Researcher: The target is a DUF5063 domain-containing protein from Cystobacterineae, with this sequence: MTRKDILEAVKRFVGVLDEQSHIEDREGALRAALDRLALAYHFAAVPFDQTKHPDAPRADYWSLRECIAPLFPALGLYNEALHIVDKVGESELSIGDAIDDLTDIAMDLHSVLFRWENTSEEDALWHFRFGFETHWGLHLRSLQLYLHQRAF

The starting binder is this nanobody: QVQLVESGGGSVQAGGSLRLSCAASGSLSSFATLGWFRQAPGKEREGVAALYVATGYAYYANSVKGRFTVSLDNAKNTVYLQMNSLKPEDTALYYCAATKFRSLGAYLPEYYDYWGQGTQVTVSA

The two are predicted to dock like this:
């Protein structure tokens, strides 16, 4: 994947969350968009950039969640293991929220799109990669398992 | 049952710093998310910061981003809120909270099951 392919993967995901788009199988489109985002991570390596860039503005969580939730009326809460890599067989459950997952991923990726247009491709790709490793990637992987079990 | 106890509140002039602590009677590692909330007189309780226990990733309300830092010390079983560059509008009762939701319930008090009694922070102009 090129840098432009990564940008298109981000735009495709955001487009799935846009009610202006007519999408016949929105959950299916979402599953495909999430897979492409996860693949894109492996191509997002960039040289270190010491340039100081302004912070991206943050969307209001509740406003974004209220826009997303009606697009996926069948999605809800789900079970997760609280600890995965340790406490094997002894981990307590945590609770996932599919609409929260979408909202959190969308907030981080809107920030990436802002940086792509207003700072630099390197700044955008660095934050895309960092966010996957530390935040939106966890939401993506948890959501993918939930969506898989719903579909099959 | 886990009990949460906040400390470190007090009075400070604008531009000053405070560090809040939240100690727990049980393991904080049994929760998915730890949060800091605040309530000013006559206002609704609002989310300030949240921390995912498993990863250490933290979120902040826009009004405190860049000024406040949340952290967890697993060895001391304590979550902290470092508050720098304090403003009069930060004056509030500050609460520590915990939930099993792995979500940014930092803005959703209804996701939190366990709450401290709060510690007062007062910032003078």
């Amino acid at each position: 994947m090129t840098r432009k392919d990564i940008l298109e993967a981000v735009k495709r995901f955001v487009g799935v969350l846009d009610e202006q788009s007519h999408i016949e199988d929105r959950e299916g489109a979402l599953r495909a968009a999430l897979d492409r985002l996860a693949l894109a991570y492996h191509f997002a390596a960039v040289p270190f950039d010491q340039t100081k860039h302004p912070d991206a503005p943050r969307a209001d969580y509740w406003s974004l969640r209220e826009c997303i939730a009606p697009l996926f009326p069948a999605l809800g809460l789900y079970n997760e293991a609280l600890h995965i890599v340790d406490k094997v067989g002894e981990s307590e459950l945590s609770i996932g929220d599919a609409i929260d997952d979408l909202t959190d991923i969308a907030m981080d990726l809107h920030s990436v799109l802002f940086r792509w247009e207003n700072t630099s491709e390197e700044d955008a790709l660095w934050h895309f990669r960092f966010g996957f490793e530390t935040h939106w990637g966890l939401h993506l992987r948890s959501l993918q398992l939930y969506l898989h079990q719903r579909a099959f | 049952q886990v009990q949460l106890v906040e400390s470190g509140g007090g009075s400070v002039q604008a531009g000053g710093s405070l560090r809040l602590s939240c100690a727990a009677s049980g393991s904080l590692s049994s929760f998915a998310t730890l949060g800091w909330f605040r309530q000013a007189p006559g206002k609704e309780r609002e989310g300030v910061a949240a921390l995912y226990v498993a990863t250490g990733y933290a979120y902040y309300a826009n009004s405190v981003k860049g000024r406040f830092t949340v952290s967890l010390d697993n060895a001391k079983n304590t979550v902290y809120l470092q508050m720098n560059s304090l403003k009069p509008e930060d004056t509030a009762l500050y609460y520590c909270a915990a939930t099993k939701f792995r979500s940014l319930g930092a803005y959703l008090p209804e996701y939190y099951d366990y709450w401290g009694q709060g510690t007062q922070v007062t910032v003078s102009a």

Where do they meet?

Modeller: The structures and binding effects here all come from computation, not measurement. Numbering is sequential along each chain, with no antibody scheme. The binder's CDR3 lies against a target strand at I95 and reaches the target's acidic E80, E92, D97 and D101 and aromatic Y61 and W62. CDR2 covers target T134, H135 and H139, while CDR1 meets target H83. Each round modifies the template, meaning the best design so far.

Researcher: What does A54V in CDR2 do?

Modeller: It is predicted to stabilize the complex and enters the template. Alanine only grazes target L82, whereas valine rests against it. The added hydrophobic contact probably helps, although binder Y59 also shifts from target H135 to R58.

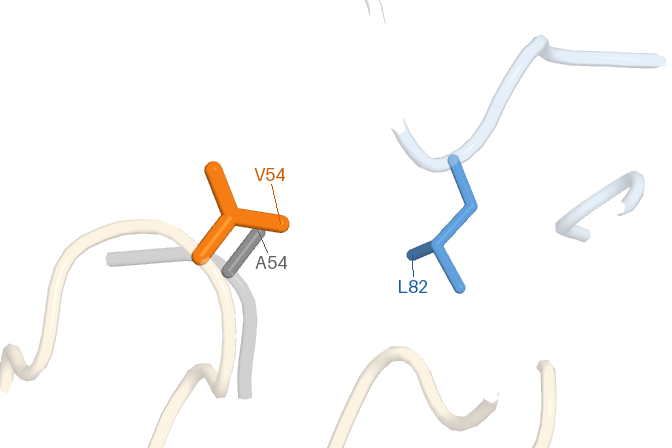
A54V beside target L82, with the old side chain gray, the new one orange and the target blue. Throughout, dashed lines are the polar contacts of just the one model drawn; only those that persist from model to model count as bonds in the text.

Researcher: And S103E in CDR3?

Modeller: Computed binding goes down, so serine stays. Serine hydrogen-bonds to target D100. Glutamate bonds to target H135 and H139 instead, but brings its negative charge close to D100 and D104. A longer, acidic side chain seems a poor match here.

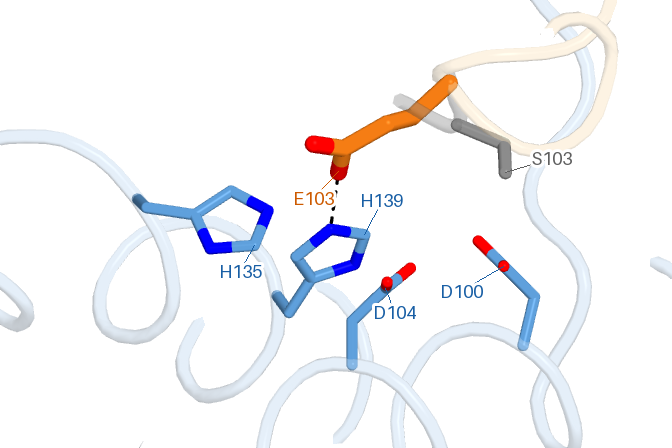
S103E with target D100, D104, H135 and H139.

Researcher: What about K100F with A106L, both in CDR3?

Modeller: The predicted effect is negative, and neither is kept. Position 100 retains its backbone hydrogen bond to target I95 but loses lysine's packing there. Alanine 106 skims target Y61 and W62, while leucine finds no lasting partner. Either replacement could be responsible.

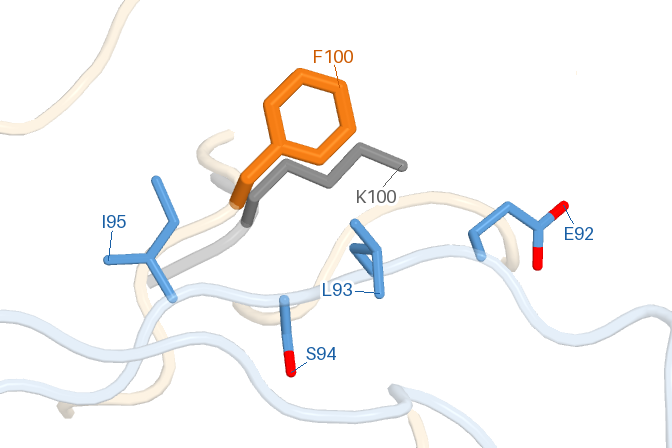
K100F with target E92, L93, S94 and I95.

Researcher: How does Y59Q in CDR2 fare with A106F?

Modeller: This design is predicted to bind more tightly and becomes the template. Glutamine gives up tyrosine's hydrogen bond and packing with target R58, and F106 has no persistent contact, so the local contacts do not explain the gain. It may be indirect: binder Y107 now lies against target Y61 and makes a backbone hydrogen bond to W62.

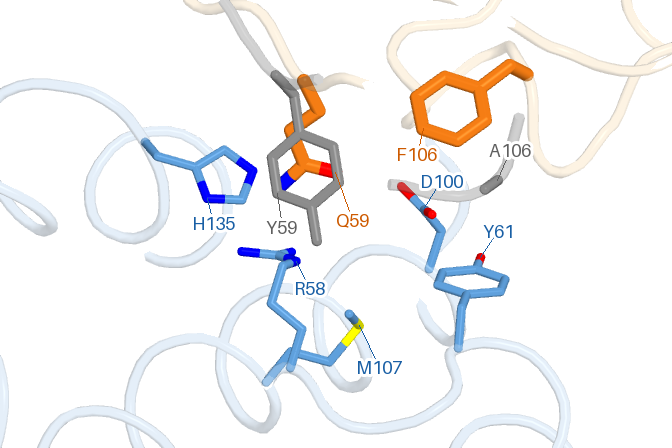
Y59Q and A106F with target R58, Y61, D100, M107 and H135.

Researcher: What happens with Y52S in CDR2 and Y111F in CDR3?

Modeller: They are predicted to destabilize the complex greatly and are dropped. Serine loses tyrosine's packing against target H135 and its hydrogen bond to H139. F111 touches target Y61 but lacks the hydroxyl for bonding to D97. Binder R102 also loses links to target Y78, D101 and H139, so the disturbance appears to spread.

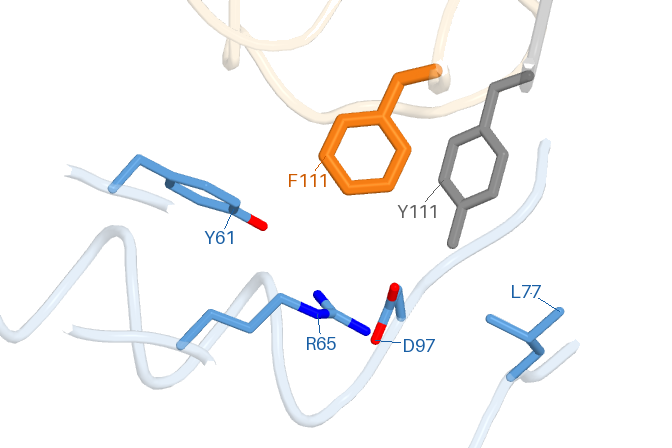
Y111F with target Y61, R65, L77 and D97.

Researcher: And Y57L in CDR2 with Y111W?

Modeller: The pair is predicted to be deleterious, so the template stands. Leucine keeps tyrosine's contact with target H135 but not T134. Tryptophan trades the hydrogen bond to target D97 for packing against D97 and D100, perhaps a poor exchange beside charged groups.

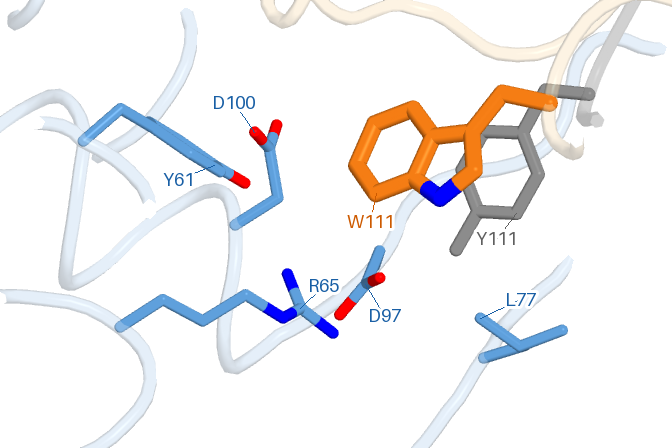
Y111W with target Y61, R65, L77, D97 and D100.

Researcher: What about Y52R together with Y107F in CDR3?

Modeller: Computed binding falls sharply, and both tyrosines stay. Arginine hardly reaches target H139, where Y52 makes a hydrogen bond while leaning on H135. F107 loses the contacts with target Y61 and W62. Two patches loosen together, so their shares of the loss are unclear.

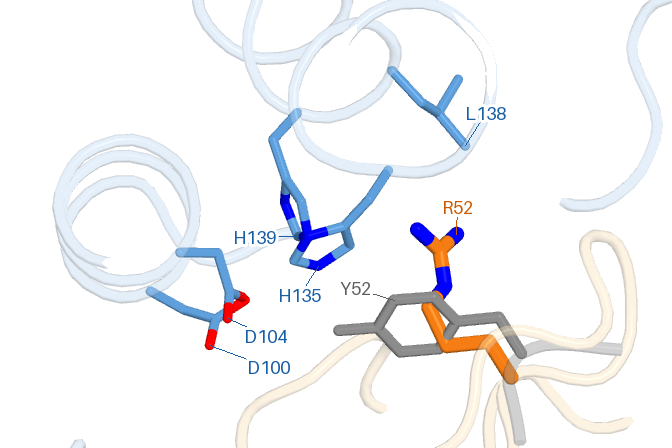
Y52R with target D100, D104, H135, L138 and H139.

Researcher: What does L108W in CDR3 do alone?

Modeller: Its predicted effect is strongly negative, so leucine remains. Both side chains lie against target W62, but neighbouring binder Y107 loses its backbone hydrogen bond to that residue. The bulky indole may push the loop out of position.

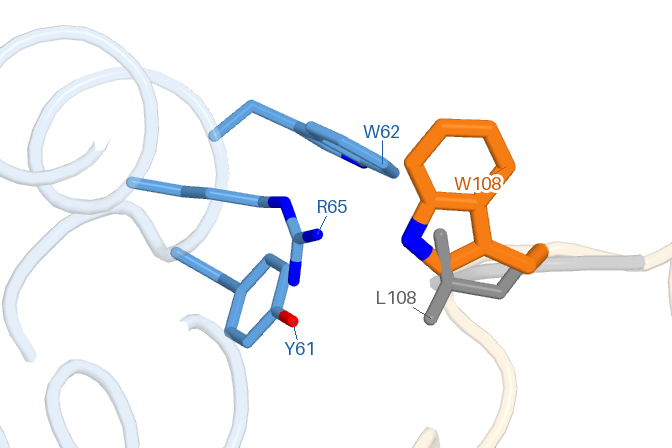
L108W with target Y61, W62 and R65.

Researcher: How about S103P?

Modeller: That variant is predicted to bind far more weakly and is set aside. Serine in this template only brushes target D100, and proline makes similarly faint contacts. However, binder K100 loses its backbone bond to target I95, and binder R102 loses its links to target Y78 and D101. Proline restricts the backbone and has no amide hydrogen, which may distort this stretch.

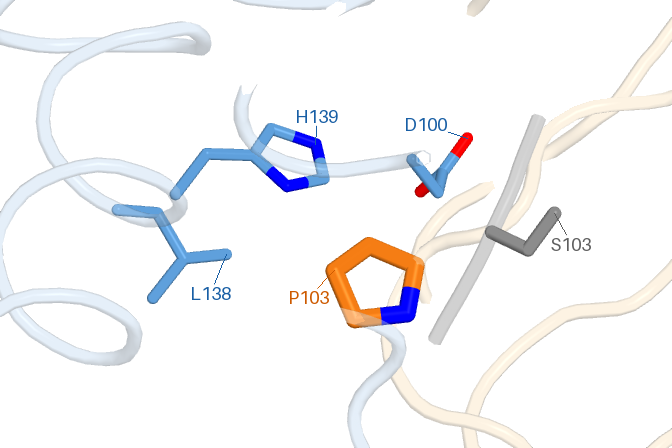
S103P with target D100, L138 and H139.

Researcher: And K100W with R102T in CDR3?

Modeller: They are predicted to be highly deleterious and are not carried forward. In the template, K100 forms a salt bridge with target E92, R102 forms them with target E80 and D101, and both bond to the I95 backbone. The variant cannot be placed reliably, so its contacts are unknown. Removing two positive charges from an acidic site is a plausible cause.

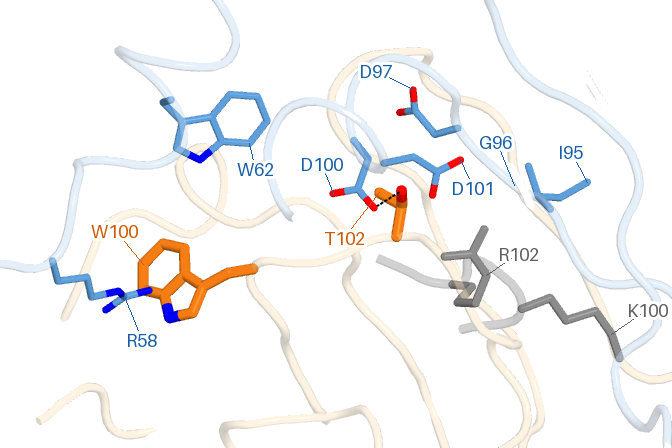
R102T and K100W with target residues including I95, D97, D100 and D101.

Researcher: What comes of Y57I with F101W in CDR3?

Modeller: Computed binding drops steeply, leaving the template unchanged. Binder Y57 normally covers target T134 and H135, while binder F101 sits on the hydrophobic target residues L77 and I95. This variant's position is also too uncertain to show what either new side chain does.

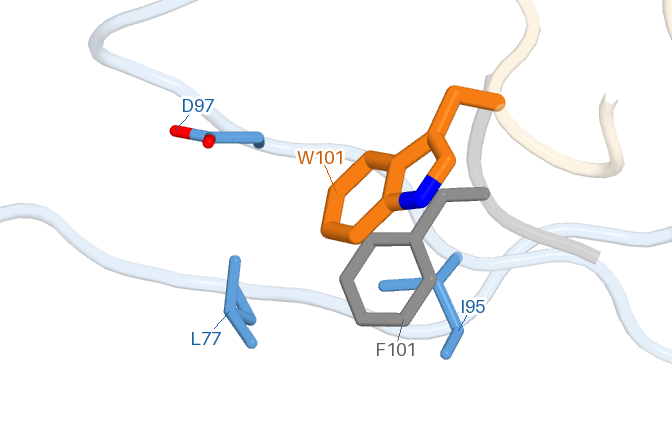
F101W with target L77, I95 and D97.

Researcher: And F101N by itself?

Modeller: It is predicted to destabilize the complex severely, so phenylalanine stays. Asparagine still meets target I95 but no longer L77, and binder Y107 loses its bond to target W62. A small polar amide is probably a poor substitute for a ring spanning two hydrophobic side chains.

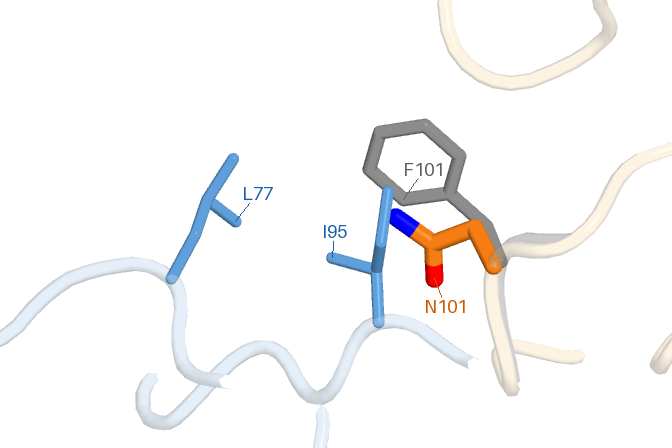
F101N with target L77 and I95.

Researcher: What about K100G with F101L?

Modeller: The predicted effect is very negative, and both are discarded. Glycine preserves the backbone bond to target I95 but cannot form the E92 salt bridge. Leucine, like asparagine, touches I95 and misses target L77. Hydrophobicity alone may not suffice at 101, though the missing lysine clouds that reading.

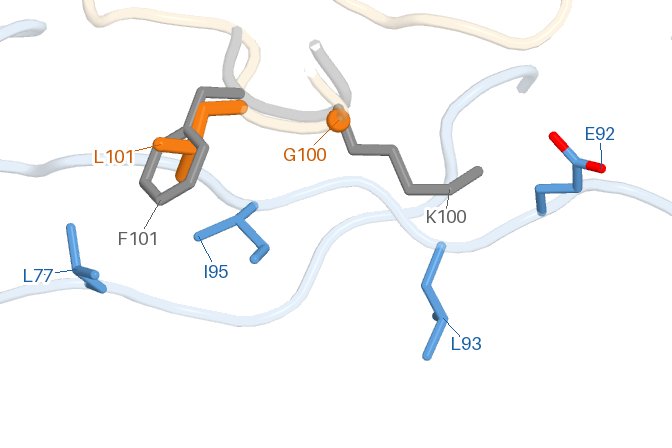
K100G and F101L with target L77, E92, L93 and I95.

Researcher: How does F31I in CDR1 do with K100Y?

Modeller: This design is predicted to bind much more weakly and is not kept. Position 31 only grazes target L82 with either side chain. Tyrosine 100 keeps the backbone bond but forfeits the salt bridge to target E92, and binder S29 loses its bond to target H83. A new salt bridge from binder K65 to target D55 apparently does not compensate.

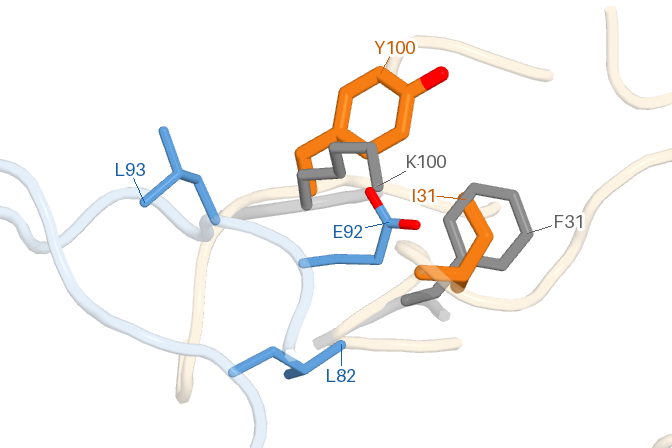
K100Y and F31I with target L82, E92 and L93.

Researcher: What does G105S in CDR3 do?

Modeller: Computed binding goes up, and serine joins the template. Glycine has no stable contact, whereas serine sits against target Y61. CDR2 gains too: Y52 meets target L138, Y57 meets target F130, and Q59 hydrogen-bonds to target H135. Serine may both fill a small gap and steady the loop, since it is less flexible than glycine.

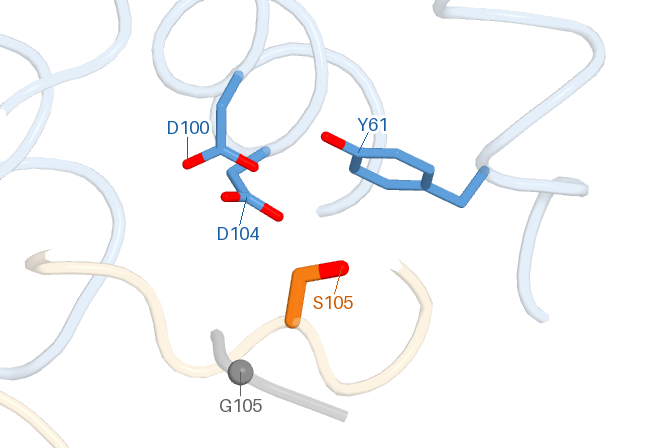
G105S with target Y61, D100 and D104, the old binder laid onto the new pose.

Researcher: And Y57F with L108I?

Modeller: Together they are predicted to be beneficial, and both are adopted. Phenylalanine covers target F130, T134 and H135 just as tyrosine does, suggesting that the hydroxyl is dispensable. Isoleucine keeps leucine's contacts with target Y61 and W62 but leaves D100, while binder Y111 gains packing against target D97. Moving a nonpolar group away from an acid might help, but neither replacement can be credited alone.

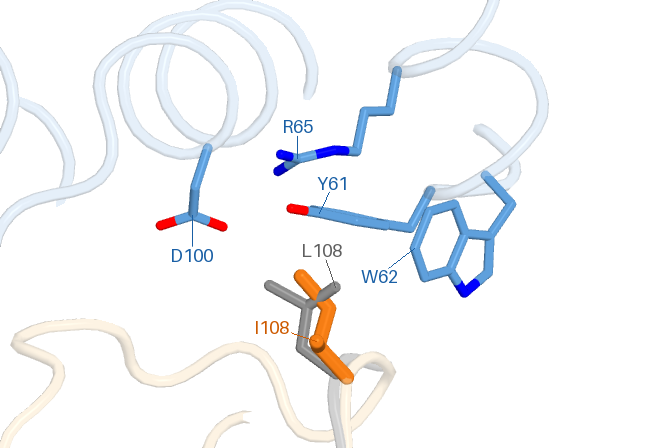
L108I with target Y61, W62, R65 and D100.

Researcher: What about V54Y with Y111R?

Modeller: The pair is predicted to destabilize the complex strongly, so the template holds. Tyrosine 54 lies against target H83 instead of L82. Arginine 111 replaces tyrosine's hydrogen bond and packing at target D97 with a salt bridge, but also approaches the positive target R65. That repulsion, the lost L82 contact or both may outweigh the new bridge.

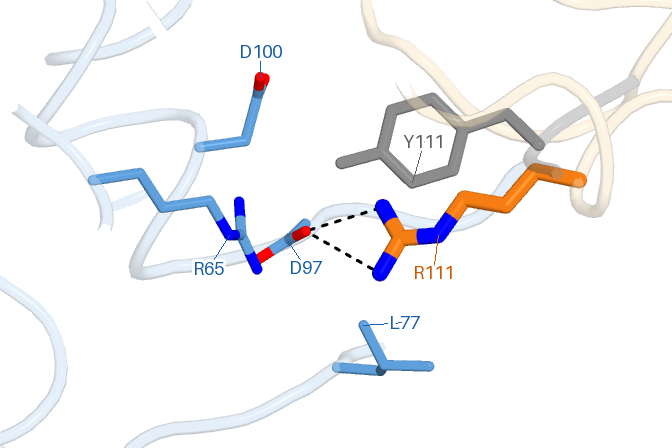
Y111R with target R65, L77, D97 and D100.

Researcher: And S103N?

Modeller: Computed binding goes down a long way, and serine is retained. In this template it hydrogen-bonds to both target D100 and D104, while asparagine engages only D100. Binder F57, K100 and R102 also lose contacts with target F130, I95 and H139, respectively. Taken with glutamate and proline, this suggests a tight spot suited to a small hydroxyl side chain.

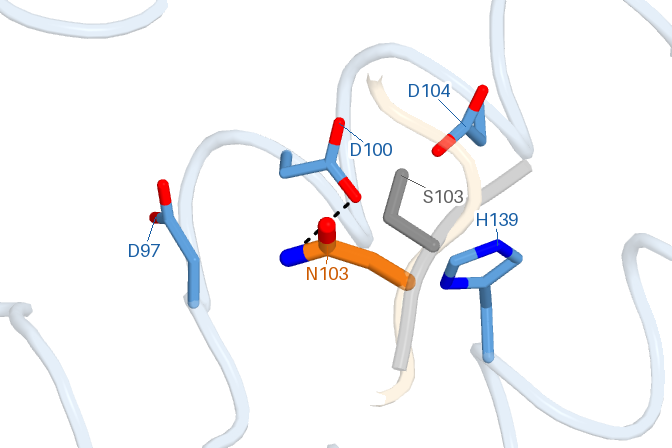
S103N with target D97, D100, D104 and H139.

Researcher: Which design comes out best overall?

Modeller: The one carrying A54V, Y57F, Y59Q, G105S, A106F and L108I. It is predicted to bind far more tightly than the starting nanobody, and its interface is modelled with confidence. Its sequence is: QVQLVESGGGSVQAGGSLRLSCAASGSLSSFATLGWFRQAPGKEREGVAALYVVTGFAQYANSVKGRFTVSLDNAKNTVYLQMNSLKPEDTALYYCAATKFRSLSFYIPEYYDYWGQGTQVTVSA

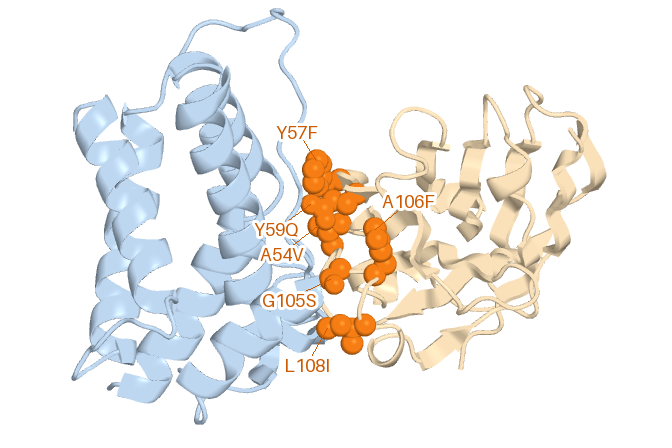
The whole final complex, with the target pale blue, the binder pale orange and the side chains that differ from the start as orange spheres.

Researcher: So what does this target want from a binder?

Modeller: The predictions favor a CDR3 that pairs its backbone with target I95 and offers both positive charge and a ring: K100 for target E92, F101 for target L77 and I95, and R102 for target E80 and D101. Small serines suit 103, between target D100 and D104, and 105, beside target Y61. Binder Y107 and a medium-sized aliphatic residue at 108 cover target Y61 and W62, while binder Y111 offers a hydroxyl to target D97. In CDR2, they favor valine at 54 against target L82, tyrosine at 52 for target L138 and H139, and an aromatic ring at 57 over target F130, T134 and H135.

The clearest things to avoid, each seen alone, are a larger residue or proline at 103, a small polar residue at 101, and tryptophan at 108. From paired replacements, and so less firmly, the predictions also disfavor removing the charges at 100 and 102, the ring at 57, or the tyrosines at 52, 107 and 111.